Biochemist: The target is an amino-acid acetyltransferase from Pseudomonadota, possibly one domain of it: MKLTTVSNKRRLIIEIGYFSLMKRDNSVIGCAALYPYPDEKTAELGCVVVSPEYRKNGLADILLQHIETQARAQGLTQLFCLTTHTSHWFMERGFAPAALSDLPAKKQAFYNAGRRSKPYVKSLN

The starting design is a 64-residue minibinder: QIFVYRLPSLEELEKEIRAKKLNKGGSALIKKFLKEVDEAKKFLKELADKFPDADPDEIGRLVN

Computed backbone of the complex, before any changes:
């Protein structure tokens, strides 16, 4: 799949404020994104990733905790994610399976029912 | 040393440039912002190239 460099960079510049980076010695080793839906006091947790070389050192948990802190600071009361392969990891951290109707209305409109990813939600209190 | 931090939005960058009253500090802030964008883009592209079977929704969100 090809994206033009101009389109990619312009879109990323617009969306970069949703992202947090994890760096080690000036190198990016992980990232996570938070996409808020303020009208519903919820946000989508996008991609919590750590480079494979740094897995199993608790670094993804540090990223998740950072994102939860950012969401609470914005007055959000819930996070959701869509995942196929990492559901166990999220459930161990307080996410629970959810129905499509639990998602923000705008996200429901773009959800592809043919995809294998499923929604999970976590209350932030 | 490991650091985690949220990146500034374009709107936040514009406010900071305006607040500094626009001598040489504004150019340095723009250069730093663009460097951060380029580093994030490089990481995400390398991740997508390494894991072509990864869930498109997770990686696609970082690119789309």
């Amino acid at each position: 799949m090809k994206l033009t460099t101009v389109s990619n960079k312009r879109r990323l510049i617009i969306e970069i404020g949703y992202f947090s980076l994890m760096k080690r010695d000036n190198s990016v080793i992980g990232c996570a994104a938070l996409y808020p839906y303020p009208d519903e006091k919820t946000a989508e947790l996008g991609c919590v990733v750590v480079s494979p070389e740094y897995r199993k050192n608790g670094l993804a948990d540090i990223l998740l905790q950072h994102i939860e802190t950012q969401a609470r600071a914005q007055g959000l009361t819930q996070l959701f994610c869509l995942t196929t392969h990492t559901s166990h990891w999220f459930m161990e951290r307080g996410f629970a399976p959810a129905a499509l109707s639990d998602l923000p209305a705008k996200k429901q409109a773009f959800y592809n029912a043919g995809r294998r990813s499923k929604p999970y939600v976590k209350s932030l209190n | 040393q490991i650091f985690v931090y949220r990146l500034p939005s374009l709107e936040e960058l514009e406010k900071e440039i305006r607040a500094k009253k626009l001598n040489k500090g504004g150019s340095a802030l723009i250069k730093k912002f663009l460097k951060e964008v380029d580093e994030a883009k490089k990481f995400l592209k390398e991740l997508a190239d390494k894991f072509p079977d990864a869930d498109p929704d997770e990686i696609g969100r970082l690119v789309n």

Where does it sit?

Structural biologist: Its first strand pairs with the target's strand around Leu21 and Lys23. Its second helix lies across target Leu12, Ile13, Ile16 and Val49, and its tail reaches target Thr83 and Arg115. Every structure and binding effect here is a model's prediction, plausible but unmeasured.

Biochemist: What does Ala48→Glu/Ile59→Ala do to the binder?

Structural biologist: Neither original residue has a steady contact. This candidate is expected to be a stronger binder and becomes the incumbent. Glu48 meets target Leu3 and Thr4. Ala59 touches target Phe90 and makes backbone hydrogen bonds with Cys47, Val48 and Leu82. A smaller side chain may let the tail settle closer, though either mutation could contribute.

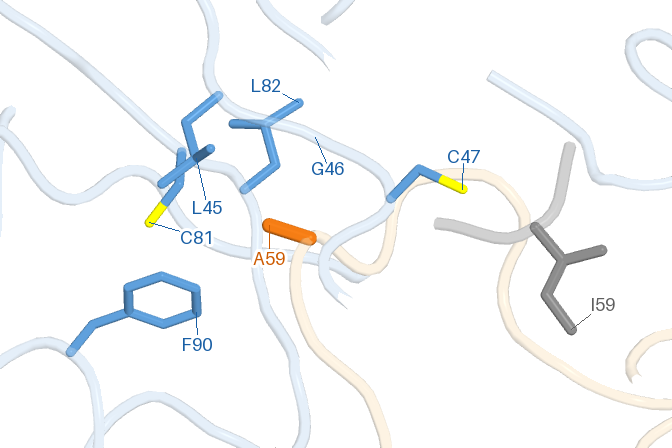
Ile59→Ala near target Cys47, Leu82 and Phe90, with the old side chain gray, the new one orange and target residues blue. Only one of the repeated predictions is pictured each time, with dashes for its possible hydrogen bonds; the text goes by what most predictions agree on, which may be fewer bonds.

Biochemist: And Leu34→Met/Leu62→Met?

Structural biologist: Leu34 grazes target Ile13, while Leu62 rests on target Pro52 and Arg55. Predicted binding is about the same, so the incumbent stays. The methionines meet the same partners, probably offering similar nonpolar surface.

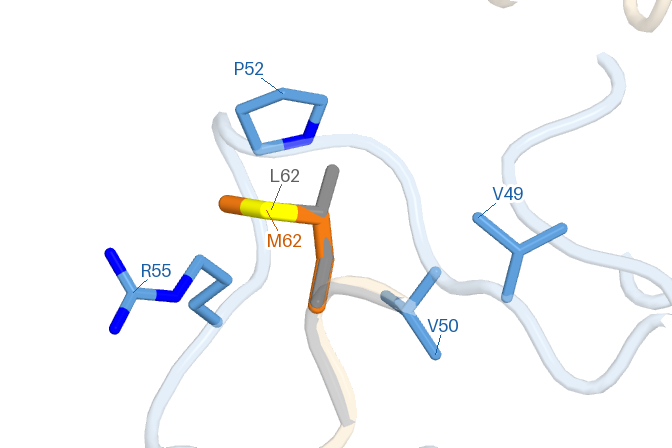
Leu62→Met beside target Pro52 and Arg55.

Biochemist: What about Leu34→Glu/Ala59→Tyr?

Structural biologist: Leu34 brushes target Ile13, and Ala59 ties the tail to the target's backbone. A weaker binder is expected. The pose shifts, Glu34 has no steady partner, and Tyr59 loses those backbone bonds, perhaps because its ring cannot fit.

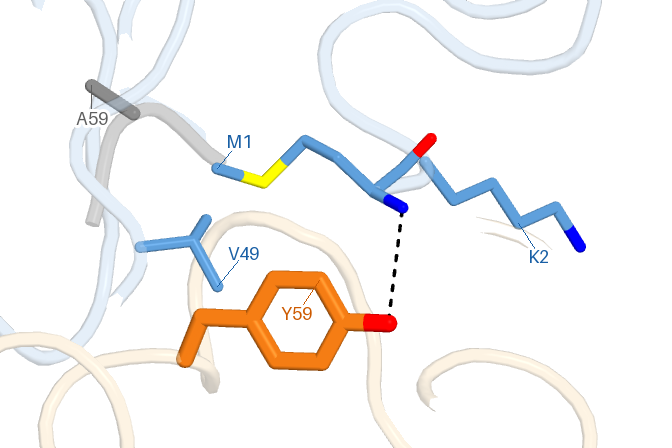
Ala59→Tyr with target Met1, Lys2 and Val49.

Biochemist: How does Asp57→Phe/Leu62→Asp fare?

Structural biologist: Asp57 forms a salt bridge with target Arg115, and Leu62 covers target Pro52 and Arg55. The candidate is expected to bind more weakly. Asp62 pairs with Arg55 but leaves Pro52, while Phe57 cannot keep the Arg115 bridge. The new charge pair apparently fails to repay those losses.

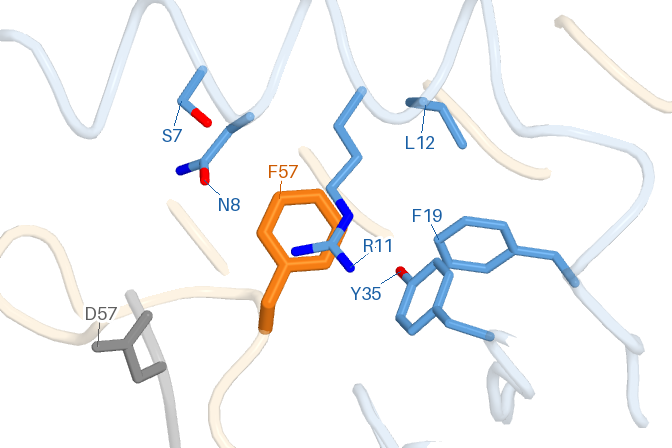
Asp57→Phe with target Arg11, Leu12 and Phe19.

Biochemist: And Arg6→Phe/Leu44→Ile?

Structural biologist: Arg6 touches target Gln70 and hydrogen-bonds to Gly17's backbone. Leu44 contacts target Leu3, Val6 and Cys31. This is expected to be a much weaker binder. No reliable pose emerges, so contacts cannot tell us why.

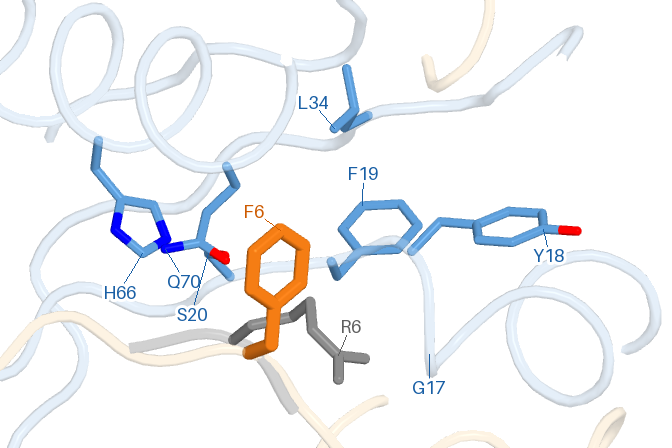
Arg6→Phe near target Gly17 and Gln70.

Biochemist: What does Tyr5→Leu do?

Structural biologist: Tyr5 pairs with target Leu21 through its backbone, and both leans on and hydrogen-bonds to target Lys23. The prediction is a weaker binder. Leu5 keeps only the backbone pairing, suggesting that the ring and hydroxyl help hold the lysine.

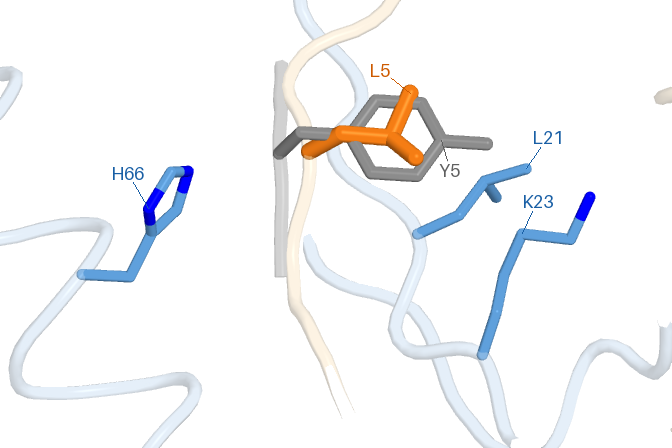
Tyr5→Leu beside target Leu21 and Lys23.

Biochemist: Suppose we take Phe43→Glu/Leu44→Glu?

Structural biologist: Phe43 spreads over target residues Val28 to Cys31, plus Val49 and Ser51; Leu44 meets target Leu3, Val6 and Cys31. Much weaker binding is expected. The model finds no trustworthy placement, plausibly because burying two carboxylates against a largely nonpolar surface is costly.

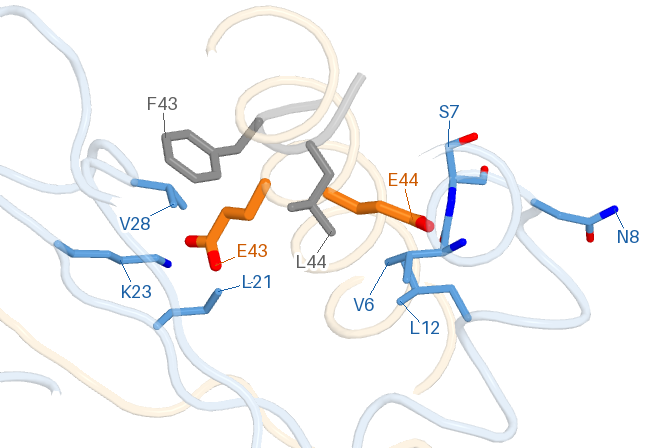
Phe43→Glu/Leu44→Glu laid onto the earlier pose, near target Val6, Leu12 and Val28.

Biochemist: And Phe43→Arg alone?

Structural biologist: That replaces the ring covering the same broad patch. The candidate is expected to be a far weaker binder. Of those partners, Arg43 keeps only target Val28, adding a hydrogen bond to its backbone. The patch seems to suit a flat hydrophobic group better than either charge.

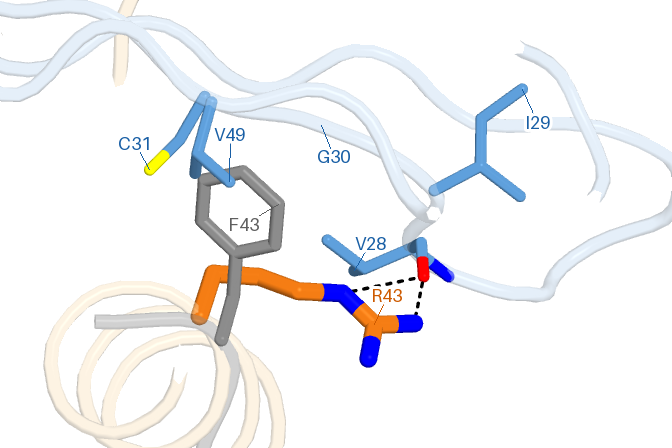
Phe43→Arg with target Val28, Cys31 and Val49.

Biochemist: What about Glu58→Leu?

Structural biologist: Glu58 hydrogen-bonds to target Thr83 and Thr86 and to the backbone of Thr84 and His85. Expect a weaker binder. Leu58 only skims its neighbours, probably because a hydrocarbon side chain has nothing to offer that loop's hydrogen-bond donors.

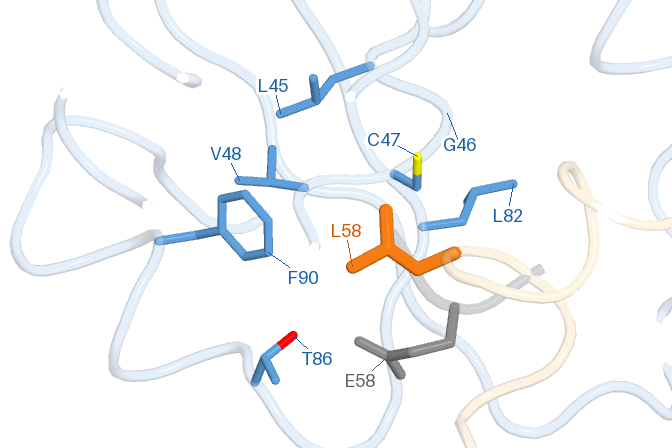
Glu58→Leu near target Cys47, Leu82 and Thr86.

Biochemist: And Leu7→Ala?

Structural biologist: Leu7 lies against target Ile16 and Leu21, with a backbone bond to Phe19. This candidate is expected to be a stronger binder, making it the incumbent. Ala7 keeps Ile16 and the backbone bond, while binder Leu34 and Glu36 settle onto target Ile13 and Leu21. Less bulk may let the helix seat better.

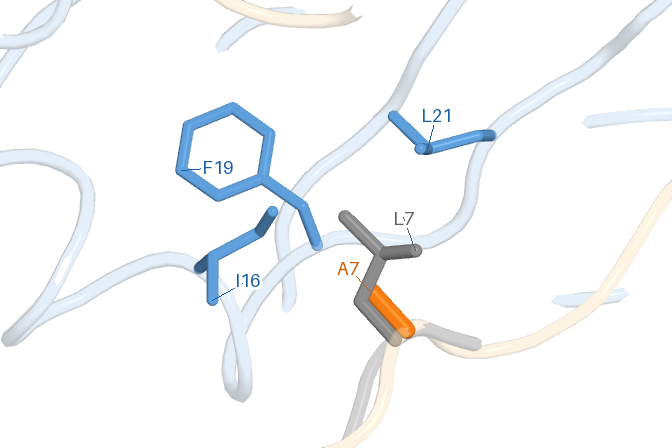
Leu7→Ala beside target Ile16, Phe19 and Leu21.

Biochemist: How about Leu62→Phe/Val63→Leu?

Structural biologist: Leu62 touches target Val49, Pro52 and Arg55; Val63 nestles against target Val48, Ala60 and Trp89. The pair is expected to give a much weaker binder. Phe62 keeps only Val49, and Leu63 loses Ala60 and a backbone hydrogen bond to Trp89. Extra bulk at either position may displace the tail.

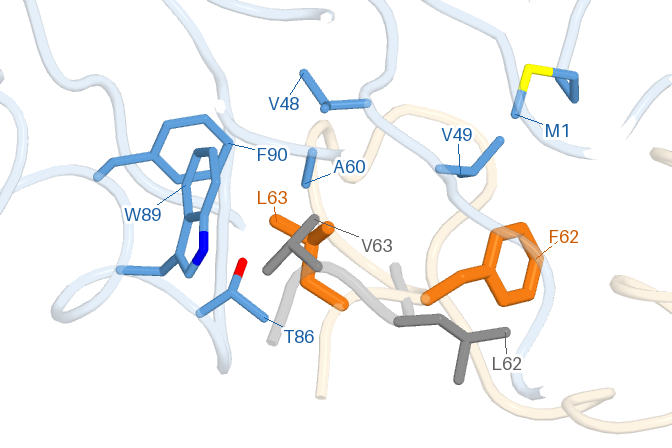
Leu62→Phe/Val63→Leu near target Val49, Ala60 and Trp89.

Biochemist: And Val4→Leu/Lys45→Arg?

Structural biologist: Val4 contacts target Met22 and His66, and Lys45 hardly reaches target Ser7. Expected binding is essentially unchanged, and the incumbent stands. Leu4 adds target Ile62 and Leu63, while Arg45 remains peripheral. Additional contacts need not improve a prediction.

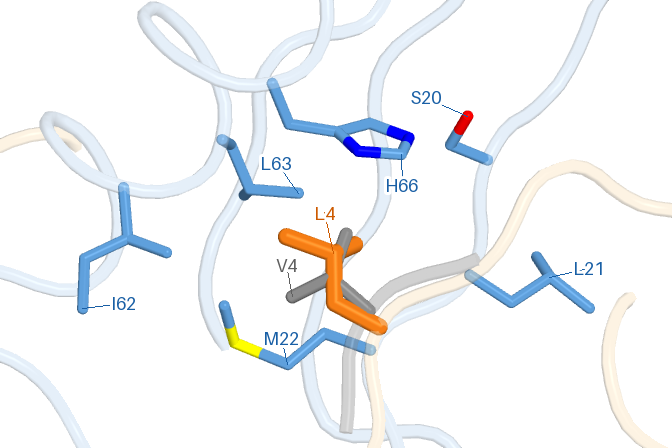
Val4→Leu among target Met22, Ile62, Leu63 and His66.

Biochemist: What does Glu58→Ile do?

Structural biologist: It replaces the carboxylate bonded to the target's loop from Thr83 to Thr86. A far weaker binder is expected. Ile58 merely grazes target Leu82, and binder Asp57 stops resting on target Arg115. As with leucine, the missing hydrogen bonds are the likely cause.

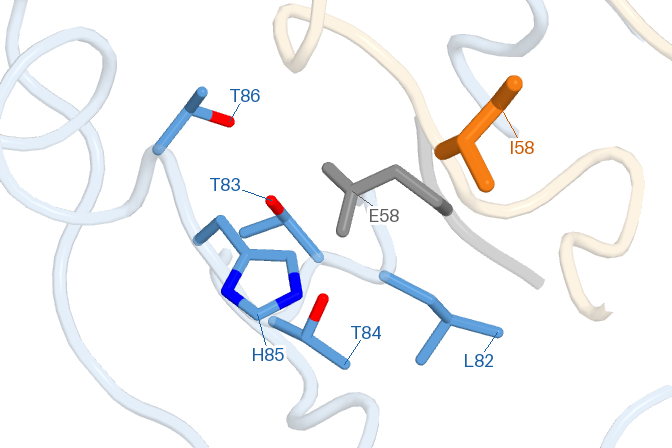
Glu58→Ile beside target residues Leu82 to Thr86.

Biochemist: And Tyr5→Gln/Ser9→Leu?

Structural biologist: Tyr5 contacts target Leu21 and Lys23, while Ser9 just brushes target Gly17. The candidate is expected to bind much more weakly. Gln5 retains only the backbone pairing, and Leu9 finds no steady partner. That fits a role for the tyrosine ring, though Leu9 may share the blame.

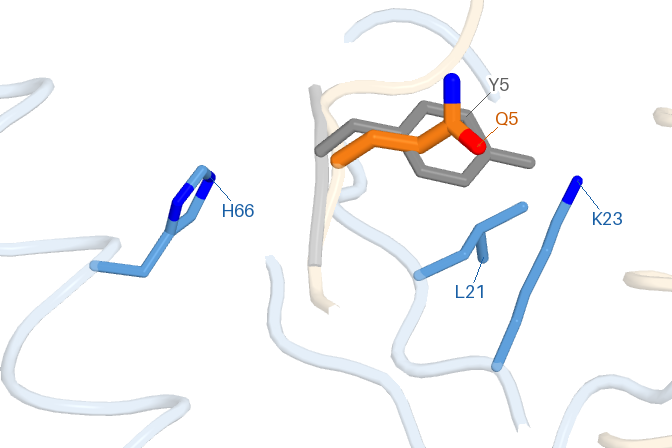
Tyr5→Gln near target Leu21 and Lys23.

Biochemist: What about Ile2→Val/Glu36→Asp?

Structural biologist: Ile2 sits among target Met22, Arg24, Ile29 and Leu59. Glu36 touches target Leu21 and forms a salt bridge with Lys23. Together these are expected to make a much weaker binder. Val2 loses Ile29 and Leu59; Asp36 keeps the bridge but leaves Leu21. Each is a carbon shorter, so reach may matter.

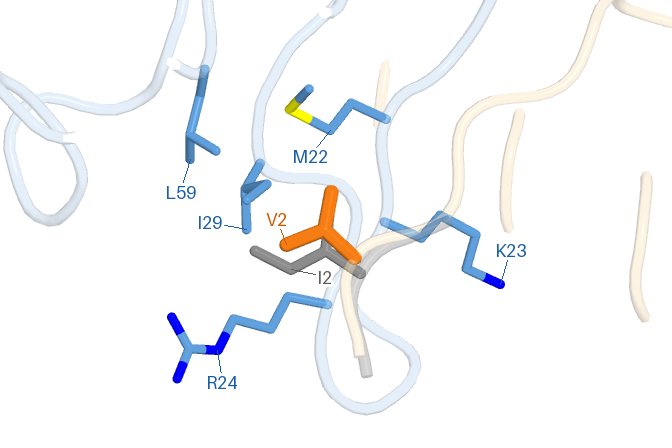
Ile2→Val with target Met22, Ile29 and Leu59.

Biochemist: And Leu47→Met?

Structural biologist: Leu47 leans on target Val49. The candidate is expected to be neither stronger nor weaker, so the incumbent remains. Met47 keeps Val49 and adds target Pro52, suggesting that either hydrophobic chain serves here.

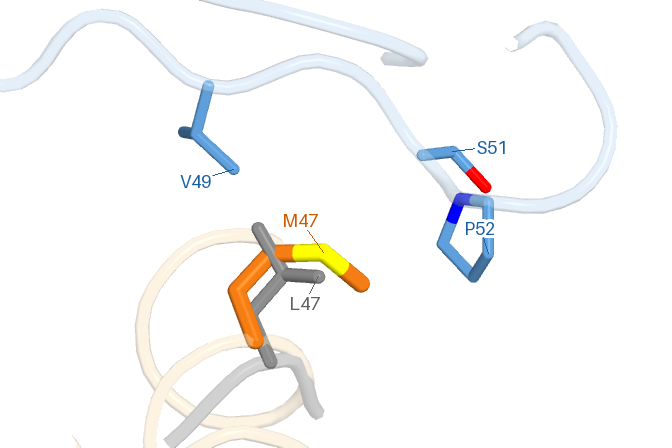
Leu47→Met near target Val49 and Pro52.

Biochemist: How does Leu44→Phe/Leu62→Phe fare?

Structural biologist: Leu44 touches target Val6 and Leu12, and Leu62 touches target Val49, Pro52 and Arg55. This is expected to be a stronger binder and takes over as incumbent. Phe44 also reaches target Phe19, Cys31 and Cys47, seemingly filling spare room. Phe62 lies on target Val50, Pro52 and Arg55. Neither earns sole credit, but Phe62 can evidently be accommodated, casting suspicion on its earlier companion, Leu63.

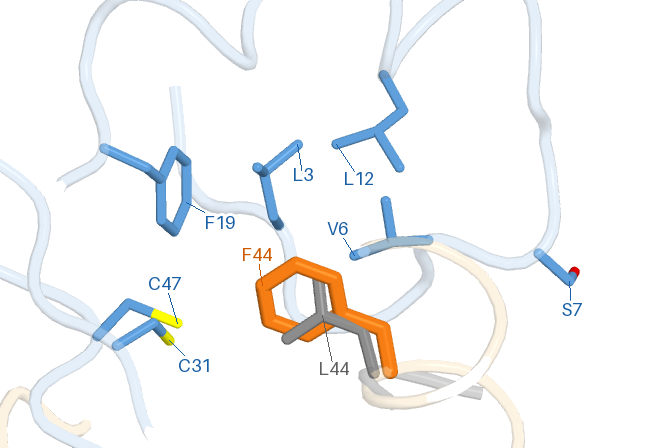
Leu44→Phe among target Val6, Leu12, Phe19, Cys31 and Cys47.

Biochemist: And Pro8→Ser/Glu58→Gln?

Structural biologist: Pro8 skims target Ile16 and Gly17, while Glu58 bonds to the target's Thr83 loop. The expectation is a far weaker binder. Without a dependable pose, contacts explain nothing. The loop may need glutamate's charge, or losing proline may loosen the binder.

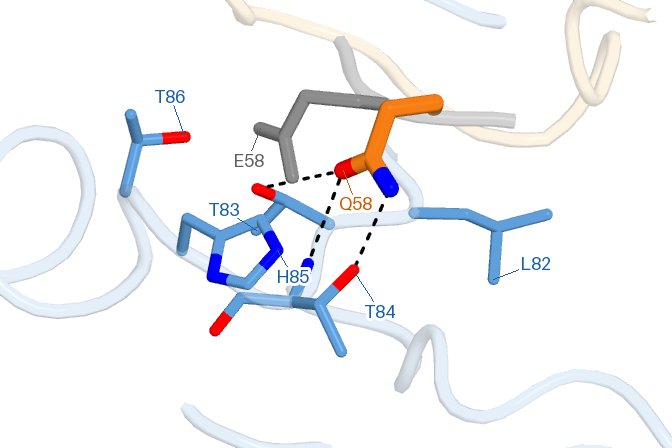
Glu58→Gln beside target residues Leu82 to Thr86.

Biochemist: What does Val37→Ala do?

Structural biologist: Val37 fits against target Lys9, Leu12, Ile13 and Ile16. This candidate is expected to be a much weaker binder. Ala37 keeps only Leu12 and Ile16, and binder Tyr5 and Glu36 lose their polar bonds to target Lys23. Valine's branches probably help position the helix.

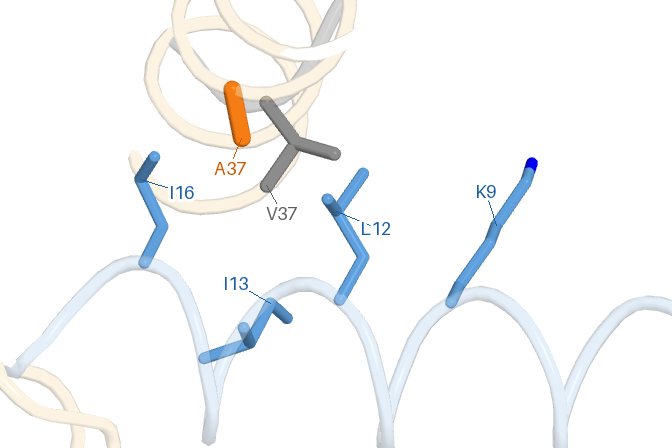
Val37→Ala against target Lys9, Leu12, Ile13 and Ile16.

Biochemist: Which design comes out best?

Structural biologist: The one carrying Leu7→Ala/Leu44→Phe/Ala48→Glu/Ile59→Ala/Leu62→Phe. It is expected to be a much stronger binder than the start, with a confidently modelled interface: QIFVYRAPSLEELEKEIRAKKLNKGGSALIKKFLKEVDEAKKFFKELEDKFPDADPDEAGRFVN

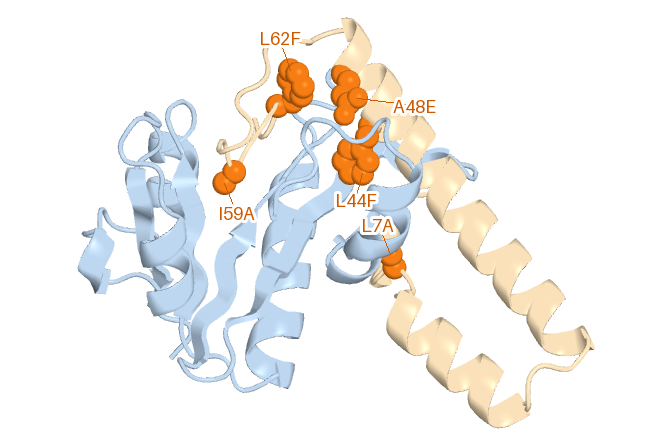
The final complex, with the target pale blue, the binder pale orange and side chains differing from the start as orange spheres.

Biochemist: So what does this target want from a binder?

Structural biologist: The predictions favor a paired strand with Tyr5 against target Lys23 and a small residue at binder position 7. On the helix, they favor Val37 against target Ile13 and its neighbours, and Phe43 over the patch around target Val28. In the tail, they favor Glu58 hydrogen-bonding to the target's Thr83 loop.

With less certainty, since these positions changed in pairs, they favor phenylalanine at binder positions 44 and 62, alanine at 59, and keeping Ile2, Glu36, Asp57 and Val63. They argue against charges on the hydrophobic patch at 43 and 44, hydrocarbon side chains at 58, bulk at 59, and trimming Tyr5 or Val37.